The target, a protease from Actinomycetes: MDVSQARVAVLCENLYQELELWYPVLRLREAGATVVIVGPVRGEVYASKLGYPAVAEVAIDEVTPEHFDAVVVPGGFSPEYLRRNKAMVDFVKASVAEEKPVAAICHAGWLLATADVVKGRRATSVATIKDDVRHAGAIWLDEPVVRDGKLLTAQLPNDLPAFLAGVLEFIAEAEQTERPPLPDYEPSSAVYSSPALLKNRAAGPGSANYRAYAELA

The starting design, a 63-residue minibinder: MSDIDFEKVGLEDFSPREKGTAQNIYTIMAKDGFLDPDLPPFDALNDDELRAVLIDLVKMEGL

Here is the predicted structure of the unmutated complex.
Amino acid sequence: MDVSQARVAVLCENLYQELELWYPVLRLREAGATVVIVGPVRGEVYASKLGYPAVAEVAIDEVTPEHFDAVVVPGGFSPEYLRRNKAMVDFVKASVAEEKPVAAICHAGWLLATADVVKGRRATSVATIKDDVRHAGAIWLDEPVVRDGKLLTAQLPNDLPAFLAGVLEFIAEAEQTERPPLPDYEPSSAVYSSPALLKNRAAGPGSANYRAYAELA
Amino acid sequence: MSDIDFEKVGLEDFSPREKGTAQNIYTIMAKDGFLDPDLPPFDALNDDELRAVLIDLVKMEGL
């Protein structure tokens, strides 16, 4: 599949690791993919471990795995929140059952364990949850990035370049299929300013409001 | 991580950044009901409580 035609879901919750969410979002958008930040409640703001905001562009109950060509699960402590949400767990489980690429980094192995999708699979994670991932039935490998079929796992933020190379490989290998239309949503920006200024953003790419924010940096 | 002797770790071993990160994590977890509701706000933790929170977060790779 051409990357410009790809749709990628990035799962979002409170206490996400800053780089593990925003690097996949920005890197895949730079490559030309449609990236959707999927959270529990549309329009809600979820804070990273450092307090950096991410807006849920769509709610998890508005989408299914059929909308997307790949799923990315960031780490931090957000996977503890995600694995308590049945809709998030079911989305990951269904994505694996539908043979969609699923890429998970750091503590995101907690969500994979709860979804019961690592049994008999080669996987990695941040070392502090190794036992949780192994007890869920994985063959845990101490490697920066591990691929087993359409499951991709990685350890730490420094592994993000290799992790995203694996995601891009999945996209290149994928055959484009007919997909339902995405719900209407407003794509969020990594550039964070006053929410009041963001509300006044003009319609369309390269709006004057967006350029004014870029000039303030 | 396995090389840290936590009995030797004091509050002075944590940077202002690490303490700020811990405050954000603690505040969000408290708001979301992940912590004992009888725990004080982060800024009301005594030194022993604050040290314990910081060490727990290091053990979880949260800082």

All structures and outcomes here were computed, so they reflect a prediction of the interface and no laboratory measurement.

The site combined the target's loop residues N14, L15 and S48 to L50 with a helical face carrying F77, E80, Y81 and R84. From the binder's first helix, T21 rested on target L50, and N24 hydrogen-bonded to the backbone of target S48 and K49. Binder I25 lay against target L15, K49 and F77, I28 against N14 and L15, and M29 against L15 and F77. Binder D32 hydrogen-bonded to target N14 and Y81 and also leaned on that tyrosine.

In the binder's following loop, F34 covered target E80, Y81 and R84. From its second helix, L57 and M60 met target F77, and the M60 backbone hydrogen-bonded to target H107. In the binder's tail, E61 touched target V126 and T128. Each round below made substitutions in the incumbent, the best binder up to that point, and was judged against it.

Round 1 tried I28T, which ranked worse. Isoleucine had lain against target N14 and L15, and with the smaller, more polar threonine the binder could not be placed with confidence. The starting interface may have depended on that extra nonpolar surface.

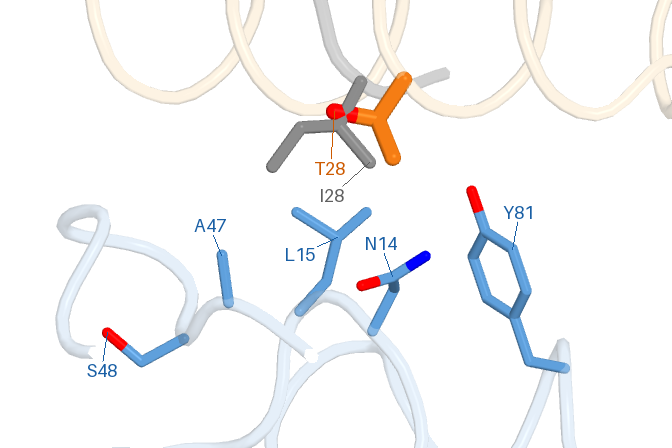
Binder I28T, with the old side chain gray, the new one orange, and target N14, L15, A47, S48 and Y81 blue. Each close-up shows one of several predicted models, with close polar atoms joined by dashes; the text goes by what most predictions agree on, which may be fewer bonds.

Round 2 combined I25Y with F34D, and predicted affinity decreased. No reliable binding geometry emerged. Tyrosine may have crowded the space among target L15, K49 and F77, while aspartate replaced an aromatic ring with a negative charge near target E80. Either could have been responsible.

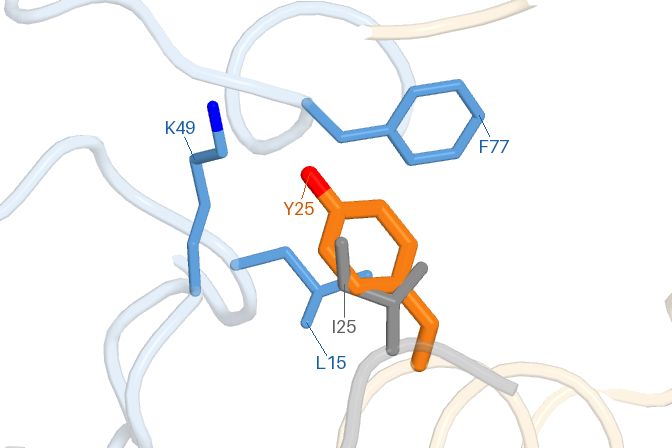
I25Y beside target L15, K49 and F77.

In round 3, D32Y ranked worse. The aspartate had hydrogen-bonded to target N14 and Y81, an arrangement that a bulky phenol would probably struggle to reproduce. The variant's position on the target was too uncertain to read new contacts from.

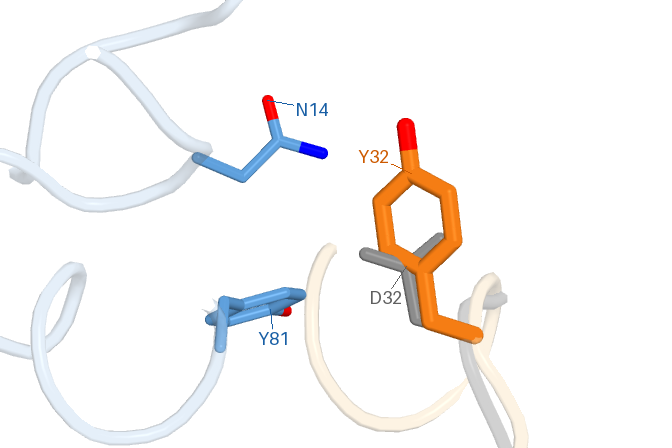
D32Y near target N14 and Y81, with the variant laid onto the earlier design's pose.

Predicted affinity also decreased with I25A in round 4, and the complex was poorly defined. Alanine's single methyl group could hardly span target L15, K49 and F77 as isoleucine had, so it plausibly left a gap.

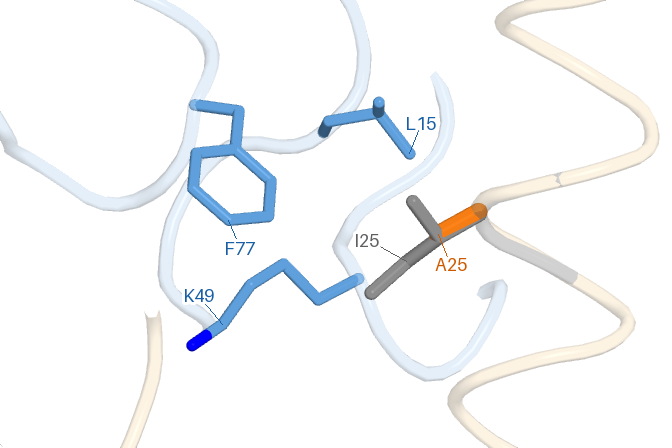
I25A superimposed on the earlier pose, with target L15, K49 and F77.

Round 5 made the substitution D32E, and the design ranked worse, again without a trustworthy placement. Glutamate kept the charge but added a methylene group. This suggested that the hydrogen bonds to target N14 and Y81 depended on reach and geometry, and that charge alone was insufficient.

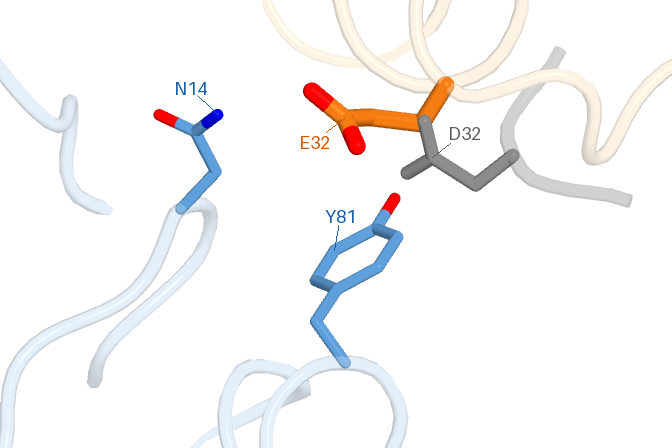
D32E alongside target N14 and Y81.

Round 6 paired N24F with I25N and left the ranking essentially unchanged. F24 gave up the hydrogen bonds to the backbone of target S48 and K49 and lay against target A47 and G51. N25 kept contact with target L15 and formed its own hydrogen bond to the K49 backbone. Elsewhere, binder F34 gained target F77, while I28 lost target N14 and E61 lost target T128. The two positions appeared to swap polar and nonpolar roles, perhaps offsetting each other. The starting design remained the incumbent.

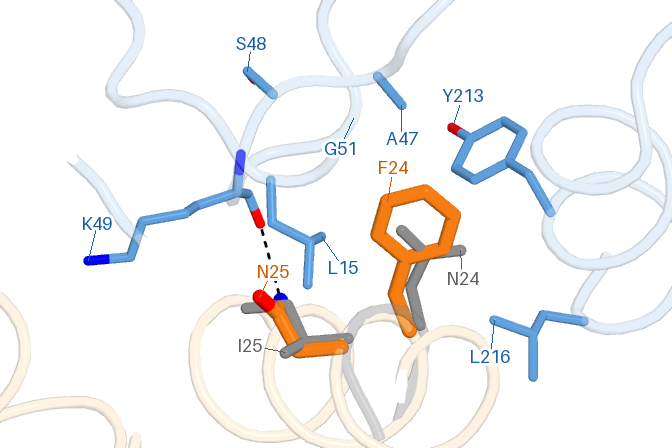
N24F and I25N with target L15, A47, S48, K49 and G51, the old binder laid onto the new pose.

L57V, in round 7, ranked worse and gave no dependable model of the complex. Leucine had reached target F77 from the second helix. Valine is shorter and, being branched next to the backbone, less suited to a helix, and either property could have mattered.

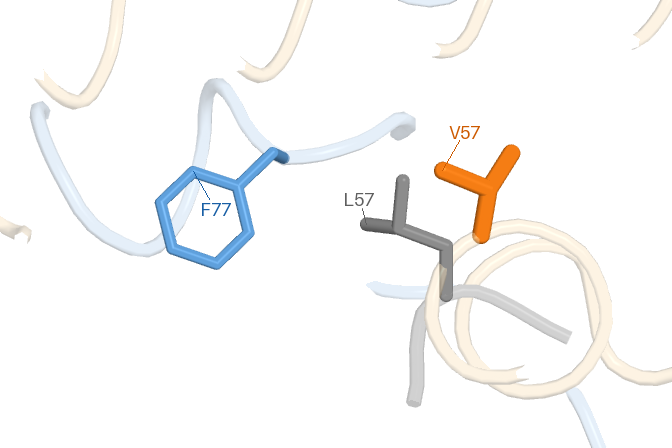
L57V next to target F77.

With T21R in round 8, predicted affinity decreased. Threonine had sat against target L50, and a long, charged arginine may have fitted poorly beside that leucine and the positive target K49. The binder's placement became uncertain, so no new contacts could support this reading.

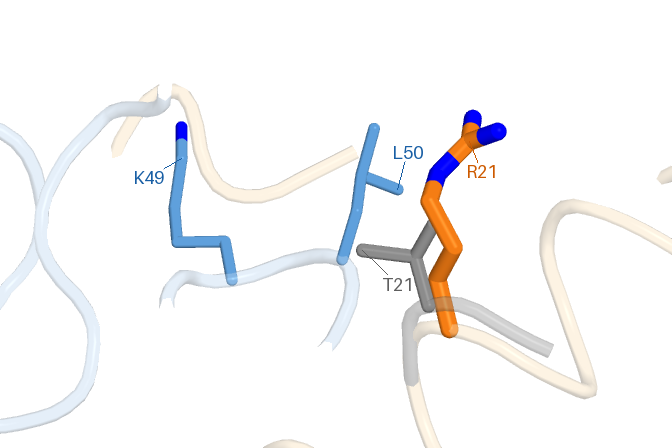
T21R with target K49 and L50.

Round 9 tried K31R, which ranked better and became the incumbent. The lysine, on the first helix, had made no consistent contact with the target, and arginine only grazed target N14. So faint a contact did not explain the gain.

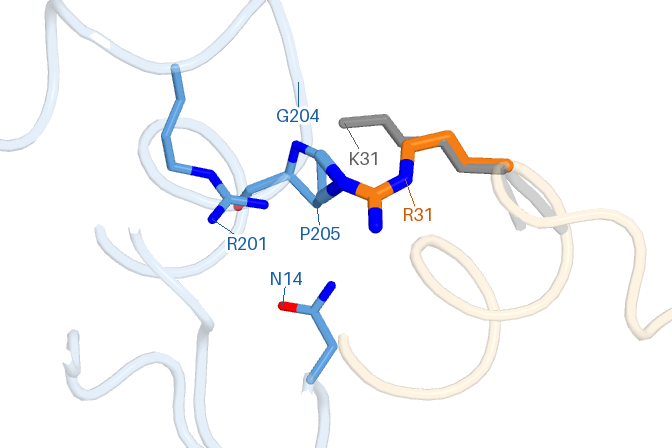
K31R with target N14, R201, G204 and P205, the old binder superimposed on the new pose.

Round 10 introduced G62L in the tail, and predicted affinity increased. Glycine had only brushed target K49 and F77. Leucine settled against K49, G76 and F77, and its backbone hydrogen-bonded to K49. Target F77 also gained binder F34 as a neighbor and lost I25. A nonpolar side chain where there had been none probably helped bury that aromatic ring and anchor the tail. L62 was carried forward with R31.

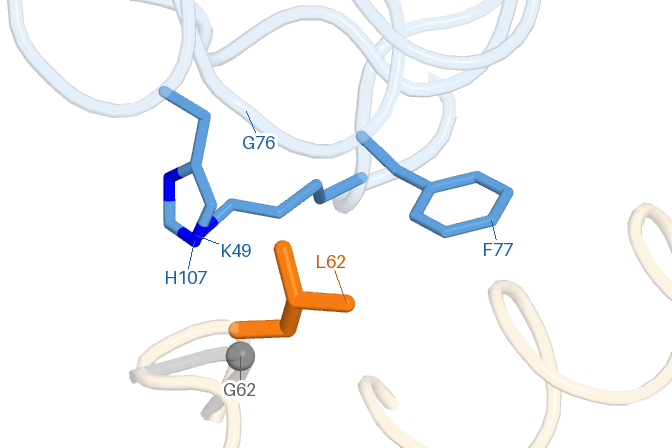
G62L among target K49, G76, F77 and H107.

In round 11, F34V ranked worse. Phenylalanine had spanned target F77, E80, Y81 and R84, whereas valine reached only F77 and Y81. Being nonpolar was apparently insufficient without the breadth to cover this helical face.

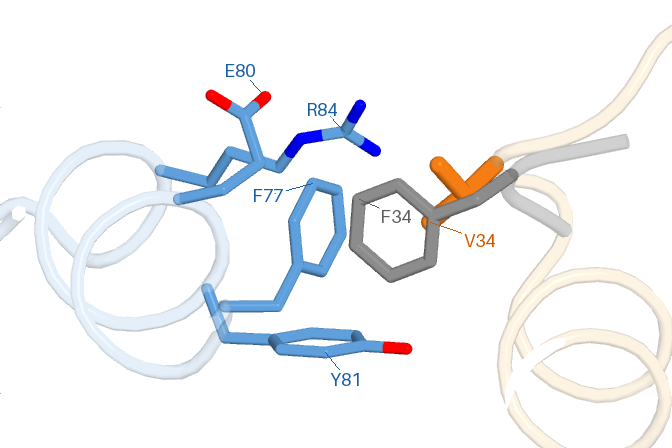
F34V facing target F77, E80, Y81 and R84.

Round 12 tested L62D, and predicted affinity decreased. Aspartate formed a salt bridge with target K49 but lost leucine's backbone hydrogen bond and its packing against target K49, G76 and F77. Surface ion pairs compete with water, and this one probably repaid little of the loss.

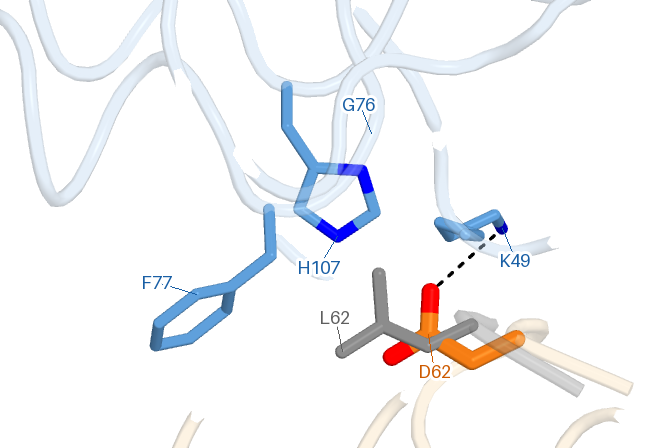
L62D near target K49, G76, F77 and H107.

Round 13 returned to I28T, and this time it ranked better and joined the incumbent. Threonine touched target L15 as isoleucine had, while binder M29 lost its contact with L15, so the contacts offered no clear explanation. The difference from round 1 was the presence of R31 and L62. Perhaps a binder held more firmly elsewhere could benefit from a smaller residue here, a reminder that a substitution's effect can depend on the surrounding sequence.

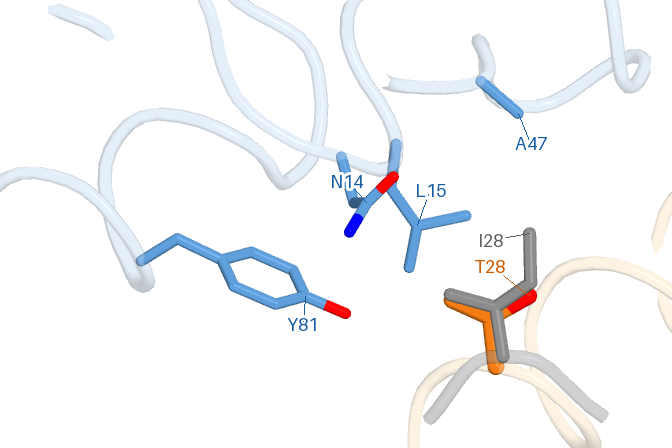
I28T beside target N14, L15, A47 and Y81.

R31D and F34M came together in round 14, and the pair ranked worse. D31 lost arginine's faint touch on target N14, while M34 met the same target residues as phenylalanine. Binder M29 regained target L15, D32 recovered a hydrogen bond to target N14 that had lapsed, and binder M1 lost a contact with target T128. The charge reversal or the exchange of a rigid ring for a flexible chain may have been costly, but the contacts could not settle which.

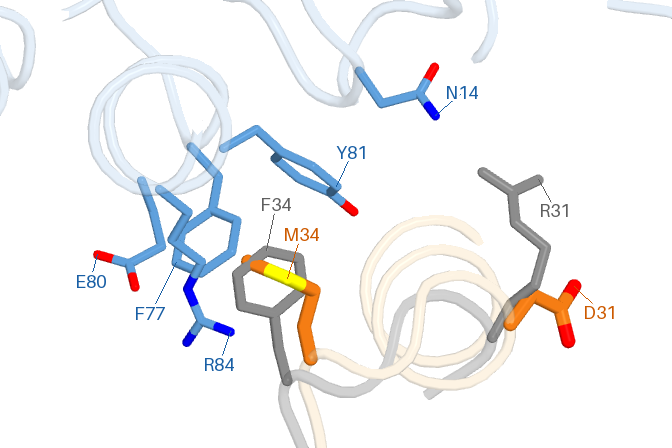
R31D and F34M with target N14, F77, E80, Y81 and R84.

Round 15 combined D32N and L62M, and predicted affinity decreased sharply, with no credible bound arrangement. D32 had hydrogen-bonded to target Y81, and L62 had rested on target G76 and F77 while its backbone bonded to K49. Asparagine removed a charge, and methionine replaced a branched side chain with a more flexible one. Their effects could not be separated.

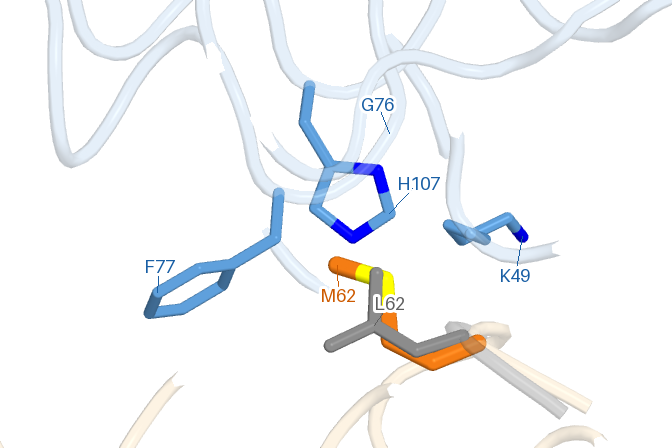
L62M laid onto the earlier pose, with target K49, G76, F77 and H107.

M29F, in round 16, ranked far worse. Methionine had touched target F77, and phenylalanine touched both F77 and L15, so lost contacts could not account for the drop. One possibility was that the rigid ring wedged between these target residues and strained the fit of the first helix.

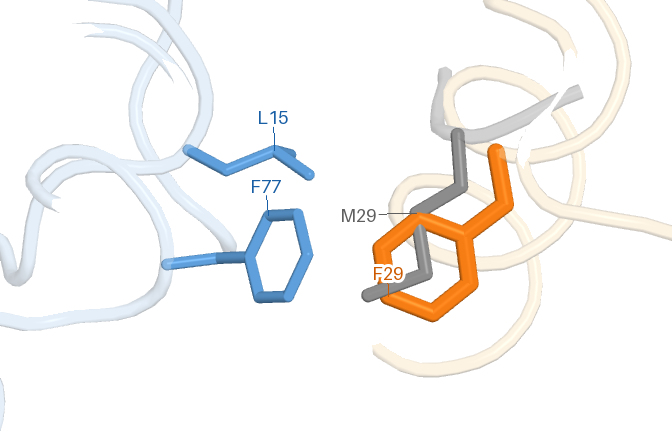
M29F with target L15 and F77.

Round 17 brought R17F and E61S, and predicted affinity increased. R17, on the first helix, had lacked a stable partner on the target, whereas F17 lay against target L50. In the tail, glutamate had touched target V126 and T128, and serine gave up V126 but stayed against T128 and hydrogen-bonded to it. Both the nonpolar cover and the short polar link were plausible gains, though neither was tested alone. Both entered the incumbent.

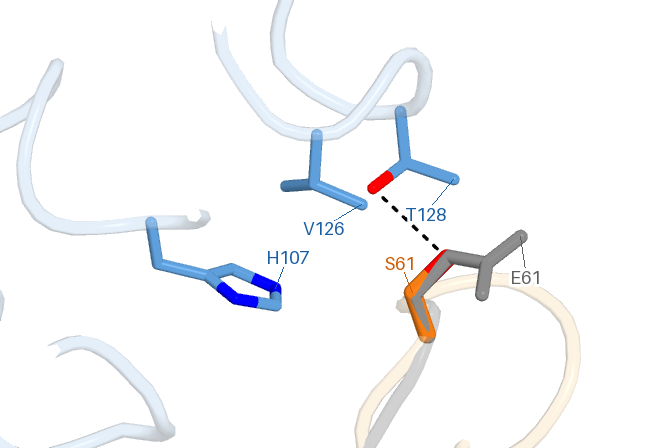
E61S near target H107, V126 and T128.

Round 18 tried L62E, which ranked worse. Glutamate kept leucine's contacts and added packing against target K49 and H107, a salt bridge to K49, and hydrogen bonds to H107 and the F77 backbone. Binder M29 also regained target L15. The richer contacts did not explain the result, but stripping water from a carboxylate beside target F77 may have cost more than the new bonds returned.

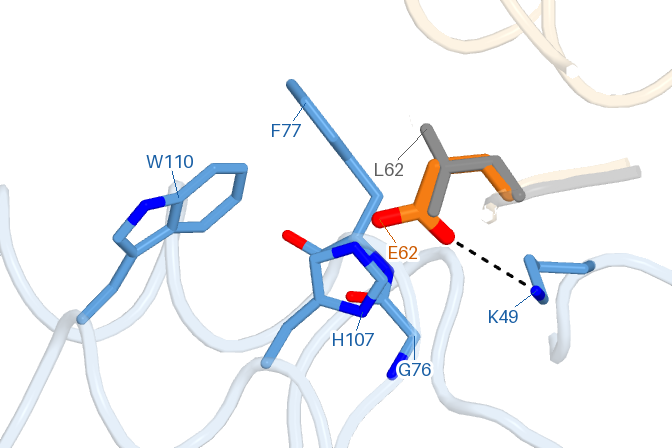
L62E among target K49, G76, F77, H107 and W110.

The best design overall was the incumbent from round 17, carrying R17F, I28T, K31R, E61S and G62L. It ranked far better than the start, and its interface was predicted with confidence.

Its sequence: MSDIDFEKVGLEDFSPFEKGTAQNIYTTMARDGFLDPDLPPFDALNDDELRAVLIDLVKMSLL

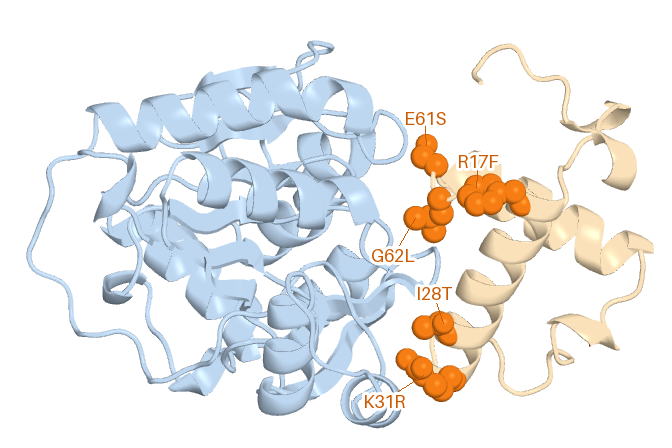
The whole final complex, with the target pale blue, the binder pale orange and the side chains that differ from the start as orange spheres.

Taken together, the predictions favored a binder that surrounded target F77 with well-fitted nonpolar side chains: methionines at 29 and 60, leucine at 62, and a phenylalanine at 34 that also covered target E80, Y81 and R84. Along the target's loops, the best design set F17 and T21 against L50, and I25 and T28 against L15, although threonine at 28 was favored only once R31 and L62 were present. Its hydrogen-bonding side chains were short: N24 to the backbone of target S48 and K49, D32 to target Y81, and S61 to target T128. Arginine was preferred to lysine at binder position 31 for no evident structural reason.

On the binder, the predictions argued against trimming I25 to alanine or F34 and L57 to valine, lengthening D32, and placing arginine at 21 or, especially, phenylalanine at 29. They also disfavored an acidic residue at 62, even when it formed a salt bridge with target K49.